# Editing a nanobody against a rhodanese domain-containing protein

The target was a rhodanese domain-containing protein from Hyphomicrobiales, possibly a single domain of it. The site was a patch of helices and adjoining loops, mixing hydrophobic and charged side chains.

Target sequence: MNRRAFLLLAATCSLPRHAEAQTPLPSLSVRETHEAVKAGKLVLVDIRTSEEWADTGVPEGAIKLDMTGSAFEVRLAALKLDHPGKPIALICRTGNRTSTLQKKLAGRGWTNLIDVRGGLLGNPKDKGWLAEGLPVTTYP

Starting nanobody (VHH, 116 residues): EVQLVESGGGLVQAGGSLRLFCAASGFTVSKYNMAWLRQAPGKRREWVALIYLDGSPGYADSVKDRFTISRDNAKNTVSLQMNSLKPEDTAIYFCARLRAIEVDLWGQGTQVTVSS

This is the structural model for those sequences.
Amino acid sequence: MNRRAFLLLAATCSLPRHAEAQTPLPSLSVRETHEAVKAGKLVLVDIRTSEEWADTGVPEGAIKLDMTGSAFEVRLAALKLDHPGKPIALICRTGNRTSTLQKKLAGRGWTNLIDVRGGLLGNPKDKGWLAEGLPVTTYP
Amino acid sequence: EVQLVESGGGLVQAGGSLRLFCAASGFTVSKYNMAWLRQAPGKRREWVALIYLDGSPGYADSVKDRFTISRDNAKNTVSLQMNSLKPEDTAIYFCARLRAIEVDLWGQGTQVTVSS
């Protein structure tokens, strides 16, 4: 599809052999995420622990799936089967765990995974779900 | 034509073992993530195991430590070793080829029946 990427590959025989910059993996703000969930356009997954869910609640409409569980990737694959063609957005506490997870899974052939910037609590660059006043469901 | 053909299903007593095989034709299994799914009567199809290109496996909690997915690139097959079988494991088992972690090719399935 991208003519520039193909031309660069054809022209690089004399250049150093190291990776070209990759297209950044997709991300959304918490507000963009909330709107897309409301519109039925993506599946939101809260990958935090049960203690963290109890502490803040869970983003409204999110599926709870602790990334530390041994079946995490199988359960995530099941969501793709149940929601064909829909992106899966991953949200954690501050965005750090989901950014790292997104890169790992992309290397294993996962597509249509979205990192939710800022998570529940935010970080210096991105406001979190709670600071934006977005709705949560209590846990349990 | 590309296809997946499962074999090795049958009737086994609870506590027993069975090995399923999935033979691929028309493509090379080493080029794809692969999976086993199953469907019990009246239930939705569920994931059992997956194996990535790098050989790393993933398992459903219900089968962890009892089932082992493996790939034999020389024979162009994927297998599922099933130990300590329970009546709850009774299902039709499907081999699946994955693209972008979505099933793009299903086998016809092989029946596994676990009697008490």
């Amino acid at each position: 599809m991208n003519r520039r990427a193909f031309l660069l590959l054809a022209a690089t025989c004399s250049l150093p052999r190291h990776a070209e910059a990759q297209t950044p993996l997709p991300s959304l703000s918490v507000r963009e995420t909330h709107e897309a969930v409301k519109a039925g356009k993506l599946v939101l997954v809260d990958i935090r622990t049960s203690e963290e869910w109890a502490d803040t609640g869970v983003p409204e409409g999110a599926i709870k799936l602790d990334m530390t569980g041994s079946a995490f990737e199988v359960r995530l694959a099941a969501l793709k089967l149940d929601h064909p063609g829909k992106p899966i957005a991953l949200i954690c506490r501050t965005g750090n765990r989901t950014s790292t997870l997104q890169k790992k899974l992309a290397g294993r052939g996962w597509t249509n995974l979205i990192d939710v910037r800022g998570g529940l609590l935010g970080n210096p660059k991105d406001k979190g779900w709670l600071a934006e006043g977005l709705p949560v469901t209590t846990y349990p | 034509e590309v296809q997946l053909v499962e074999s090795g299903g049958g009737l086994v007593q609870a506590g027993g073992s069975l090995r399923l095989f999935c033979a691929a034709s028309g493509f090379t299994v080493s080029k794809y993530n692969m999976a086993w799914l199953r469907q019990a009567p009246g239930k939705r199809r569920e994931w059992v195991a997956l194996i990535y290109l790098d050989g790393s496996p993933g398992y459903a909690d219900s089968v962890k430590d009892r089932f082992t997915i493996s790939r034999d690139n020389a024979k162009n097959t994927v297998s599922l070793q099933m130990n300590s079988l329970k009546p709850e494991d009774t299902a039709i088992y499907f081999c699946a080829r994955l693209r972008a972690i979505e099933v793009d090719l299903w086998g016809q399935g092989t029946q596994v029946t676990v009697s008490s």

Numbering runs sequentially along each chain, without an antibody scheme. All structures and effects here were computed from models of the interface, not measured. Each mutant was built on and compared with the best design so far, called the parent.

## 1. p.Asp54Glu + p.Tyr59Leu + p.Ala100Ser + p.Ile101Val

In the binder's CDR2, Asp54 formed a salt bridge with target Arg108, and Tyr59 grazed target Ser70, Ala71 and Val74. In CDR3, Ala100 rested on target Thr111, and Ile101 on target Ala77, Lys80 and Trp110.

Predicted binding was weaker, and the parent stayed. Ser100 hydrogen-bonded to the backbone of target Gly109 and Thr111, while the other new residues kept their predecessors' partners. These contacts did not explain the loss.

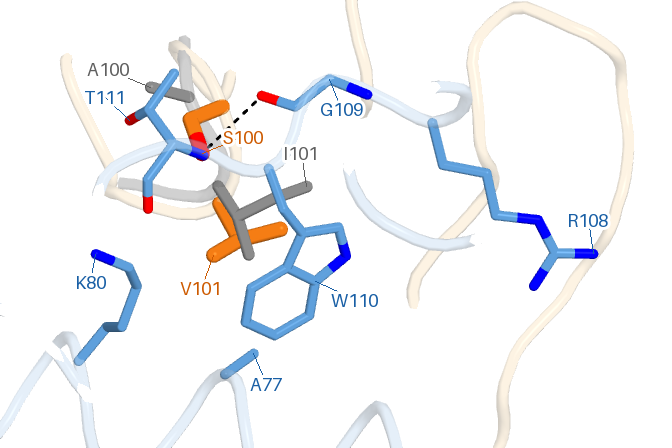
Binder p.Ile101Val + p.Ala100Ser near target Lys80, Trp110 and Thr111, with old side chains gray, new ones orange and target residues blue. In every panel, a dashed line is a polar contact in that particular model; the text goes by what most predictions agree on, which may be fewer bonds.

## 2. p.Asp54Ala + p.Ser56Leu

Both CDR2 residues held target Arg108, Asp54 by a salt bridge and Ser56 by a hydrogen bond.

The calculation strongly disfavored this mutant, and it was dropped. No reliable binding pose emerged. Neither new side chain could pair with a guanidinium group, so leaving the arginine without these polar partners was a plausible cause.

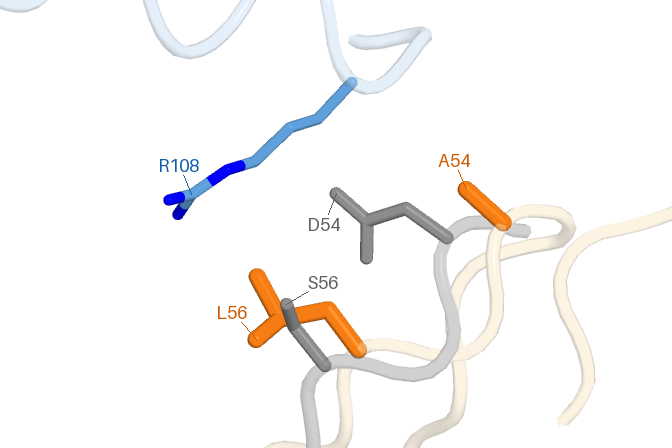
Binder p.Ser56Leu + p.Asp54Ala beside target Arg108.

## 3. p.Tyr52Asn + p.Gly58His

Tyr52 in CDR2 hydrogen-bonded to target Glu73 and Trp110 and lay against Glu73 and Arg108. Binder Gly58 only brushed target Val74.

Predicted binding was much weaker, so the parent remained. The model could not place the mutant with confidence. Asparagine lacks tyrosine's reach and broad ring, which may have mattered, although the added histidine could also have interfered.

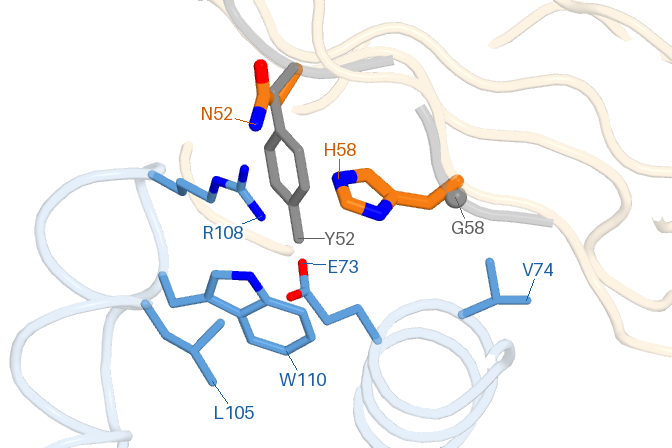
Binder p.Tyr52Asn + p.Gly58His, overlaid on the parent's pose, near target Glu73, Val74, Arg108 and Trp110.

## 4. p.Asn33Tyr + p.Tyr52Arg + p.Ser56Gly + p.Glu102Asp

Asn33 in CDR1 hydrogen-bonded to the backbone of target Arg108. Binder Tyr52 linked target Glu73, Arg108 and Trp110, binder Ser56 bonded to Arg108, and Glu102 in CDR3 formed a salt bridge with target Lys80.

This combination was disfavored by the calculation and set aside. The nanobody docked differently: Tyr33 met target Ala78 and Asp82, Arg52 met target Leu81, Asp102 paired with target Arg75, and Gly56 had no stable partner. The new arrangement apparently failed to make up for the old contacts around Arg108.

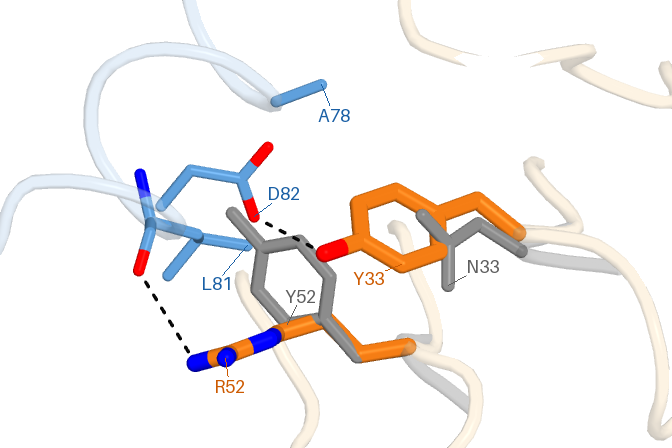
Binder p.Tyr52Arg + p.Asn33Tyr near target Ala78, Leu81 and Asp82, with the parent overlaid on the mutant's pose.

## 5. p.Tyr59Asp

Tyr59 in CDR2 made only glancing contact with target Ser70, Ala71 and Val74.

On its own, this edit made predicted binding much weaker, and it was not kept. Asp59 still skimmed target Ala71 and Val74, but binder Glu102 lost its salt bridge to target Lys80. The local contacts hardly accounted for so large an effect; perhaps the ring supported the binder's own structure, or a charge was unwelcome there.

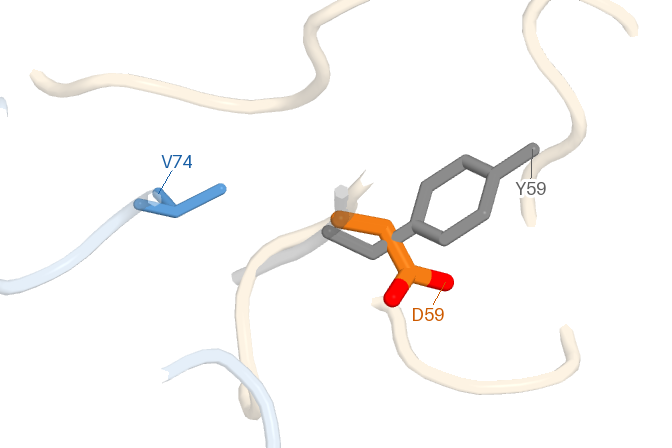
Binder p.Tyr59Asp near target Val74, with the parent overlaid on the mutant's pose.

## 6. p.Ile101Tyr

Ile101 in CDR3 nestled against target Ala77, Lys80 and Trp110.

The mutant was strongly disfavored by the calculation, leaving the parent in place. Tyr101 kept those partners, reached target Leu76 and hydrogen-bonded to Trp110. However, binder Tyr52 lost its own bond to Trp110, and binder Ala100 left target Thr111. The bulky ring probably gained its contacts at the expense of other binder residues.

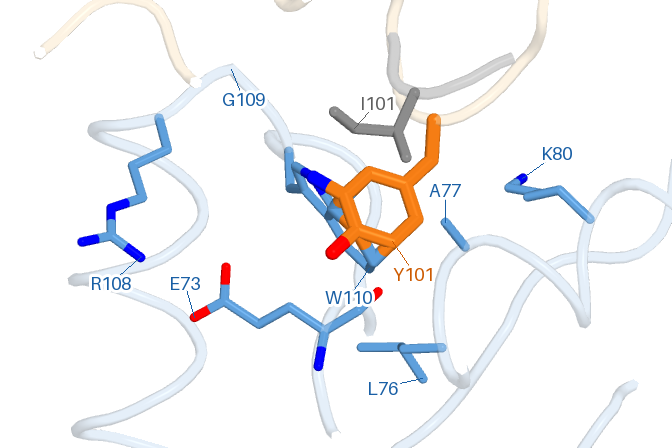
Binder p.Ile101Tyr among target Leu76, Ala77, Lys80 and Trp110.

## 7. p.Ile101Val

This edit trimmed a carbon from the CDR3 isoleucine that touched target Ala77, Lys80 and Trp110.

Much weaker predicted binding followed, and isoleucine stayed. Val101 no longer reached target Ala77, and binder Ala100 lost target Thr111, suggesting that valine was too short to seat the loop well. Mutant 1 had carried the same valine with a smaller penalty, so its effect seemed to depend on the accompanying edits.

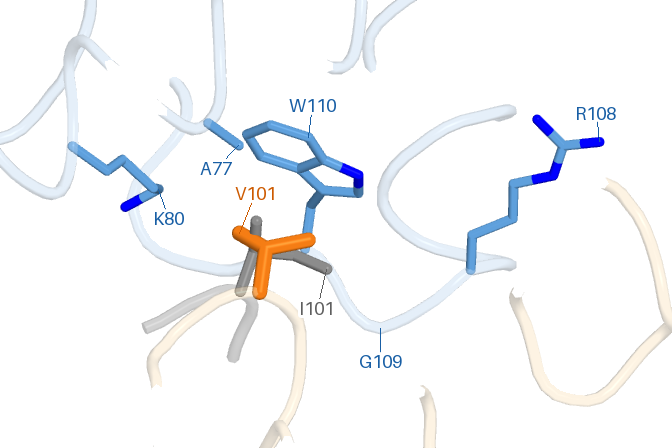
Binder p.Ile101Val near target Ala77, Lys80 and Trp110.

## 8. p.Asp54Glu

Asp54 in CDR2, the salt-bridge partner of target Arg108, was lengthened by a methylene.

Predicted binding was essentially unchanged, and the parent was retained. Glu54 made the same bridge. The flexible arginine could presumably accommodate either acid, making charge more important than exact length.

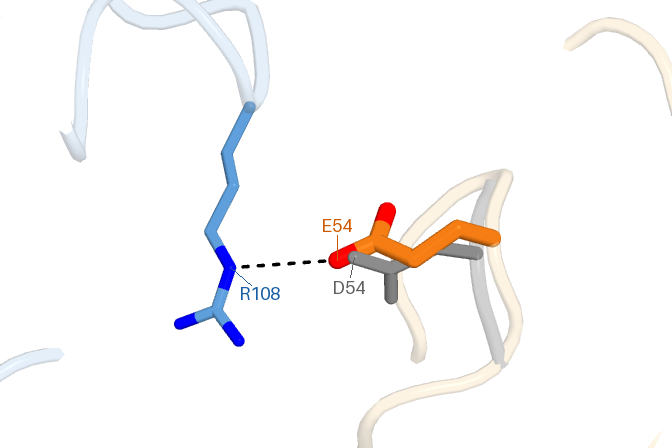
Binder p.Asp54Glu beside target Arg108.

## 9. p.Gly58Asn

Gly58 in CDR2, having no side chain, made only faint contact with target Val74.

Predicted binding was stronger, and this mutant became the parent. Asn58 hydrogen-bonded to the backbone of target Ser70, Glu73 and Val74 and packed against the latter two. Its compact amide can both donate and accept hydrogen bonds, which likely suited the backbone exposed where the target's loop entered a helix.

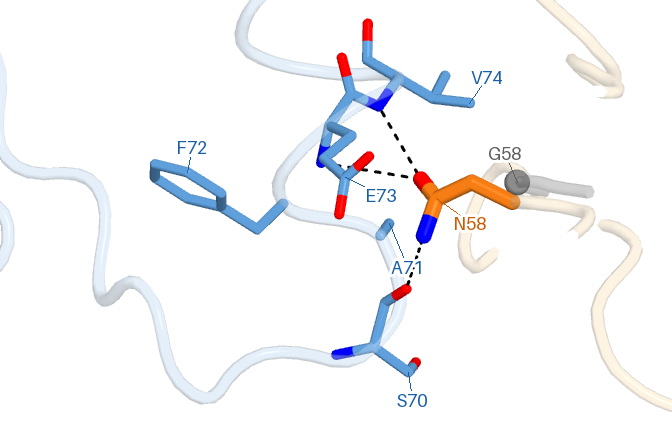
Binder p.Gly58Asn against target Ser70, Glu73 and Val74.

## 10. p.Tyr52Gln + p.Asn58Trp

In CDR2, Tyr52 engaged target Glu73, Arg108 and Trp110, while Asn58 bonded to the target backbone at Ser70, Glu73 and Val74.

The calculation came out heavily against this pair, which was discarded. It found no convincing pose. Glutamine could have lacked the ring's packing surface, or tryptophan could have crowded the target backbone; the two effects could not be separated.

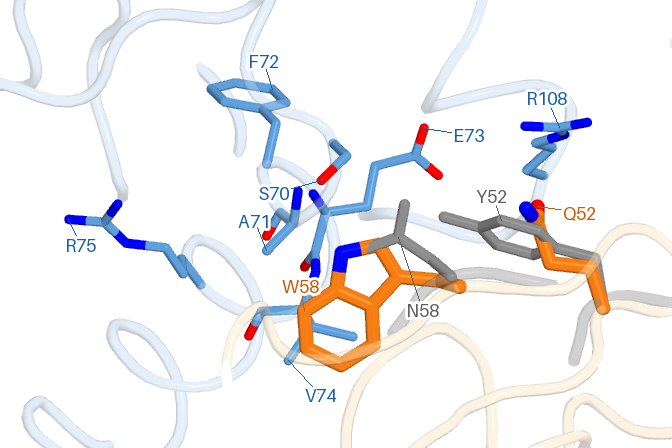
Binder p.Asn58Trp + p.Tyr52Gln, overlaid on the parent's pose, near target Ser70, Glu73, Val74 and Arg108.

## 11. p.Leu50Val + p.Tyr52Arg + p.Tyr59Asp + p.Ile101Thr

In CDR2, Leu50 and Tyr59 lightly touched the region around target Val74, and Tyr52 held target Glu73, Arg108 and Trp110. Ile101 in CDR3 contacted target Ala77, Lys80 and Trp110.

Predicted binding was far weaker, and nothing was carried forward. The pose was too uncertain to assign contacts. Asp59 had already been costly alone and threonine resembles valine in size, so several edits may have contributed.

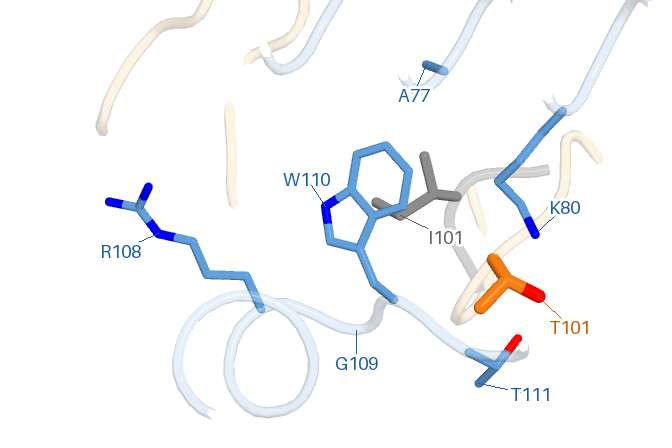
Binder p.Ile101Thr, overlaid on the parent's pose, near target Ala77, Lys80 and Trp110.

## 12. p.Pro57Ala + p.Val103Pro

Neither Pro57 in CDR2 nor Val103 in CDR3 had a consistent contact with the target.

The calculation favored this mutant, making it the new parent. Ala57 still had no partner, but Pro103 packed against target Leu81, and binder Ile101 gained contact with target Gly109. Proline restricts the backbone, so removing one and adding another may have adjusted both loops, though neither edit could be credited alone.

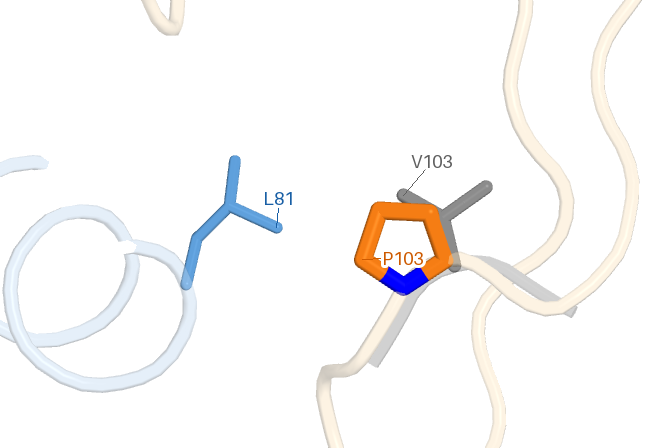
Binder p.Val103Pro beside target Leu81.

## 13. p.Tyr52His + p.Pro103Trp

Tyr52 in CDR2 spanned target Glu73, Arg108 and Trp110, and Pro103 in CDR3 leaned on target Leu81.

This mutant was rejected, with much weaker predicted binding. The pose changed, leaving His52 just grazing target Ser70. Trp103 covered target Val74, Ala77 and Leu81 and hydrogen-bonded to the Ala77 backbone, but that apparently could not replace the network around the tyrosine.

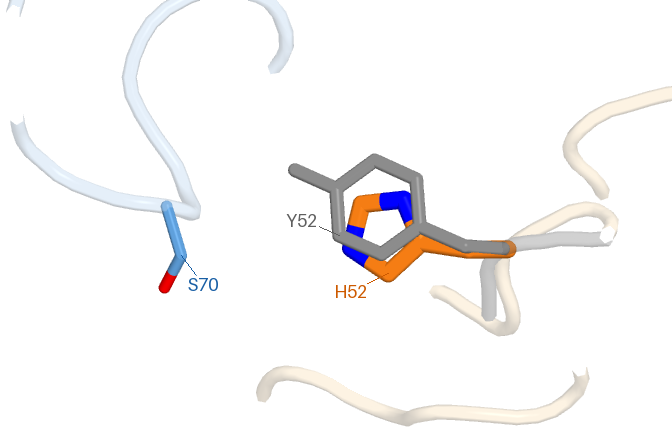
Binder p.Tyr52His near target Ser70, with the parent overlaid on the mutant's pose.

## 14. p.Ile101Met

In the current parent, Ile101 in CDR3 sat against target Gly109 and Trp110.

The calculation showed no real preference, so the parent stood. Met101 packed against target Trp110, and binder Leu50 made firmer contact with target Val74. Methionine is hydrophobic, flexible and similar to isoleucine in volume, which may explain why it was tolerated when valine and tyrosine had not been in an earlier parent.

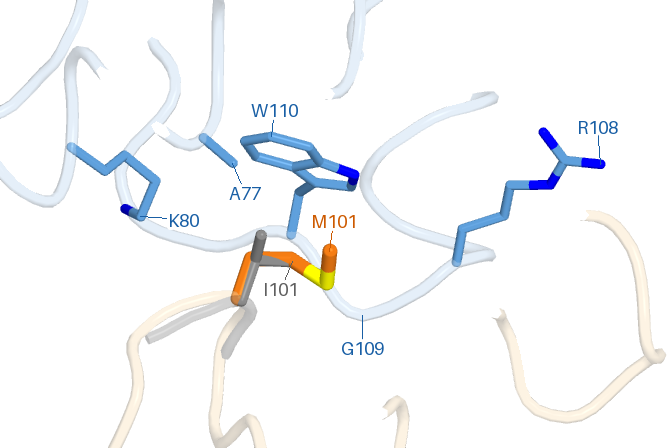
Binder p.Ile101Met near target Gly109 and Trp110.

## 15. p.Ala100Leu

The methyl group of Ala100 in CDR3 rested on target Thr111.

Leucine gave weaker predicted binding and was not adopted. Despite its size, Leu100 only skimmed target Lys80, Gly109 and Thr111. A small side chain probably let the loop approach the target more closely.

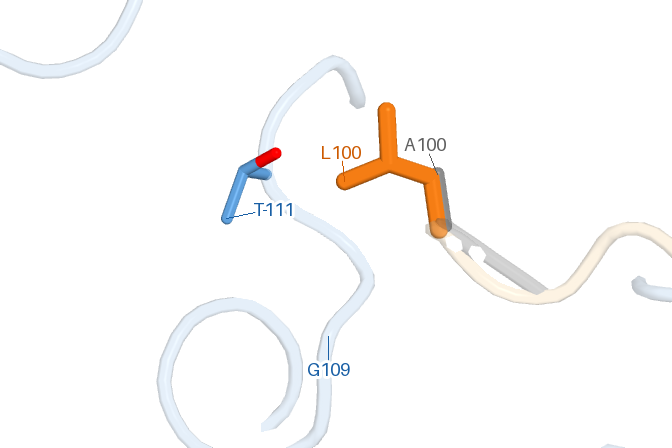
Binder p.Ala100Leu near target Gly109 and Thr111.

## 16. p.Ser56Gly + p.Arg99His + p.Ile101Met + p.Glu102Leu

Ser56 in CDR2 hydrogen-bonded to target Arg108. In CDR3, Arg99 had no regular partner, Ile101 touched target Gly109 and Trp110, and Glu102 both packed and formed a salt bridge with target Lys80.

Predicted binding was stronger, and the whole set was carried forward. Gly56 only brushed target Arg108, His99 made no lasting contact, and Met101 lay on target Trp110. Leu102 packed against target Lys80 and Leu81, while binder Leu50 closed on target Val74.

Met101 alone had been neutral, so the gain probably involved the other edits. Leu102 was a plausible contributor, since covering nonpolar surface can outweigh an exposed salt bridge, but it was never tested alone.

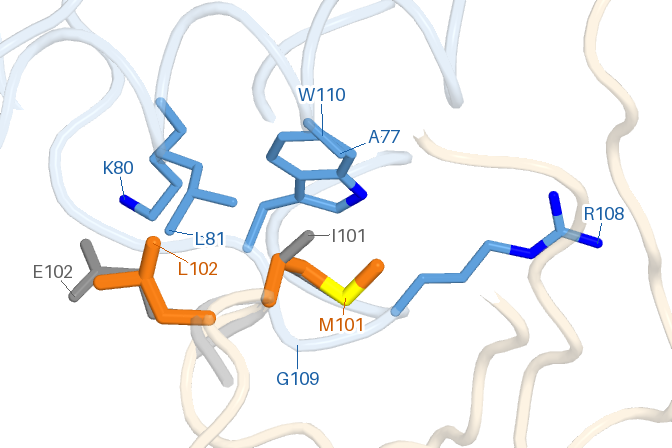
Binder p.Ile101Met + p.Glu102Leu near target Lys80, Leu81 and Trp110.

## What the predictions favored at this site

Mutant 16 was the best design overall, with a confidently modelled interface and much stronger predicted binding than the start. It carried p.Ser56Gly + p.Pro57Ala + p.Gly58Asn + p.Arg99His + p.Ile101Met + p.Glu102Leu + p.Val103Pro.

Final sequence: EVQLVESGGGLVQAGGSLRLFCAASGFTVSKYNMAWLRQAPGKRREWVALIYLDGGANYADSVKDRFTISRDNAKNTVSLQMNSLKPEDTAIYFCARLHAMLPDLWGQGTQVTVSS

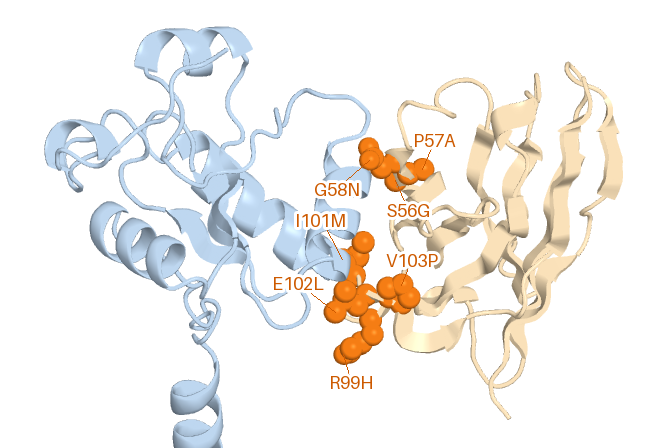
The final complex, with the target pale blue, the binder pale orange and side chains that differ from the start as orange spheres.

In CDR2, the predictions favored tyrosine at 52 to span target Glu73, Arg108 and Trp110, an acid at 54 for target Arg108, and asparagine at 58 for the target backbone around Ser70 to Val74. Every mutant lacking Tyr52 lost or changed its pose, although each carried other edits too.

In CDR3, they favored a small residue at 100 against target Thr111 and isoleucine or methionine at 101 against target Trp110. Leucine at 102, covering target Lys80 and Leu81, and proline at 103 were favored as parts of combinations.

The framework also contributed, though it was never edited: Trp47 covered target Val74, Ala77, Ala78 and Leu81, Arg44 paired with target Asp82, and Asp61 and Lys64 met target Ser70. Asn33 in CDR1 kept its bond to the target Arg108 backbone.

On the binder, the calculation argued against aspartate at 59, leucine at 100, valine or tyrosine at 101, and making both 54 and 56 nonpolar. Extra contacts tended not to help when they displaced the existing network around target Arg108 and Trp110.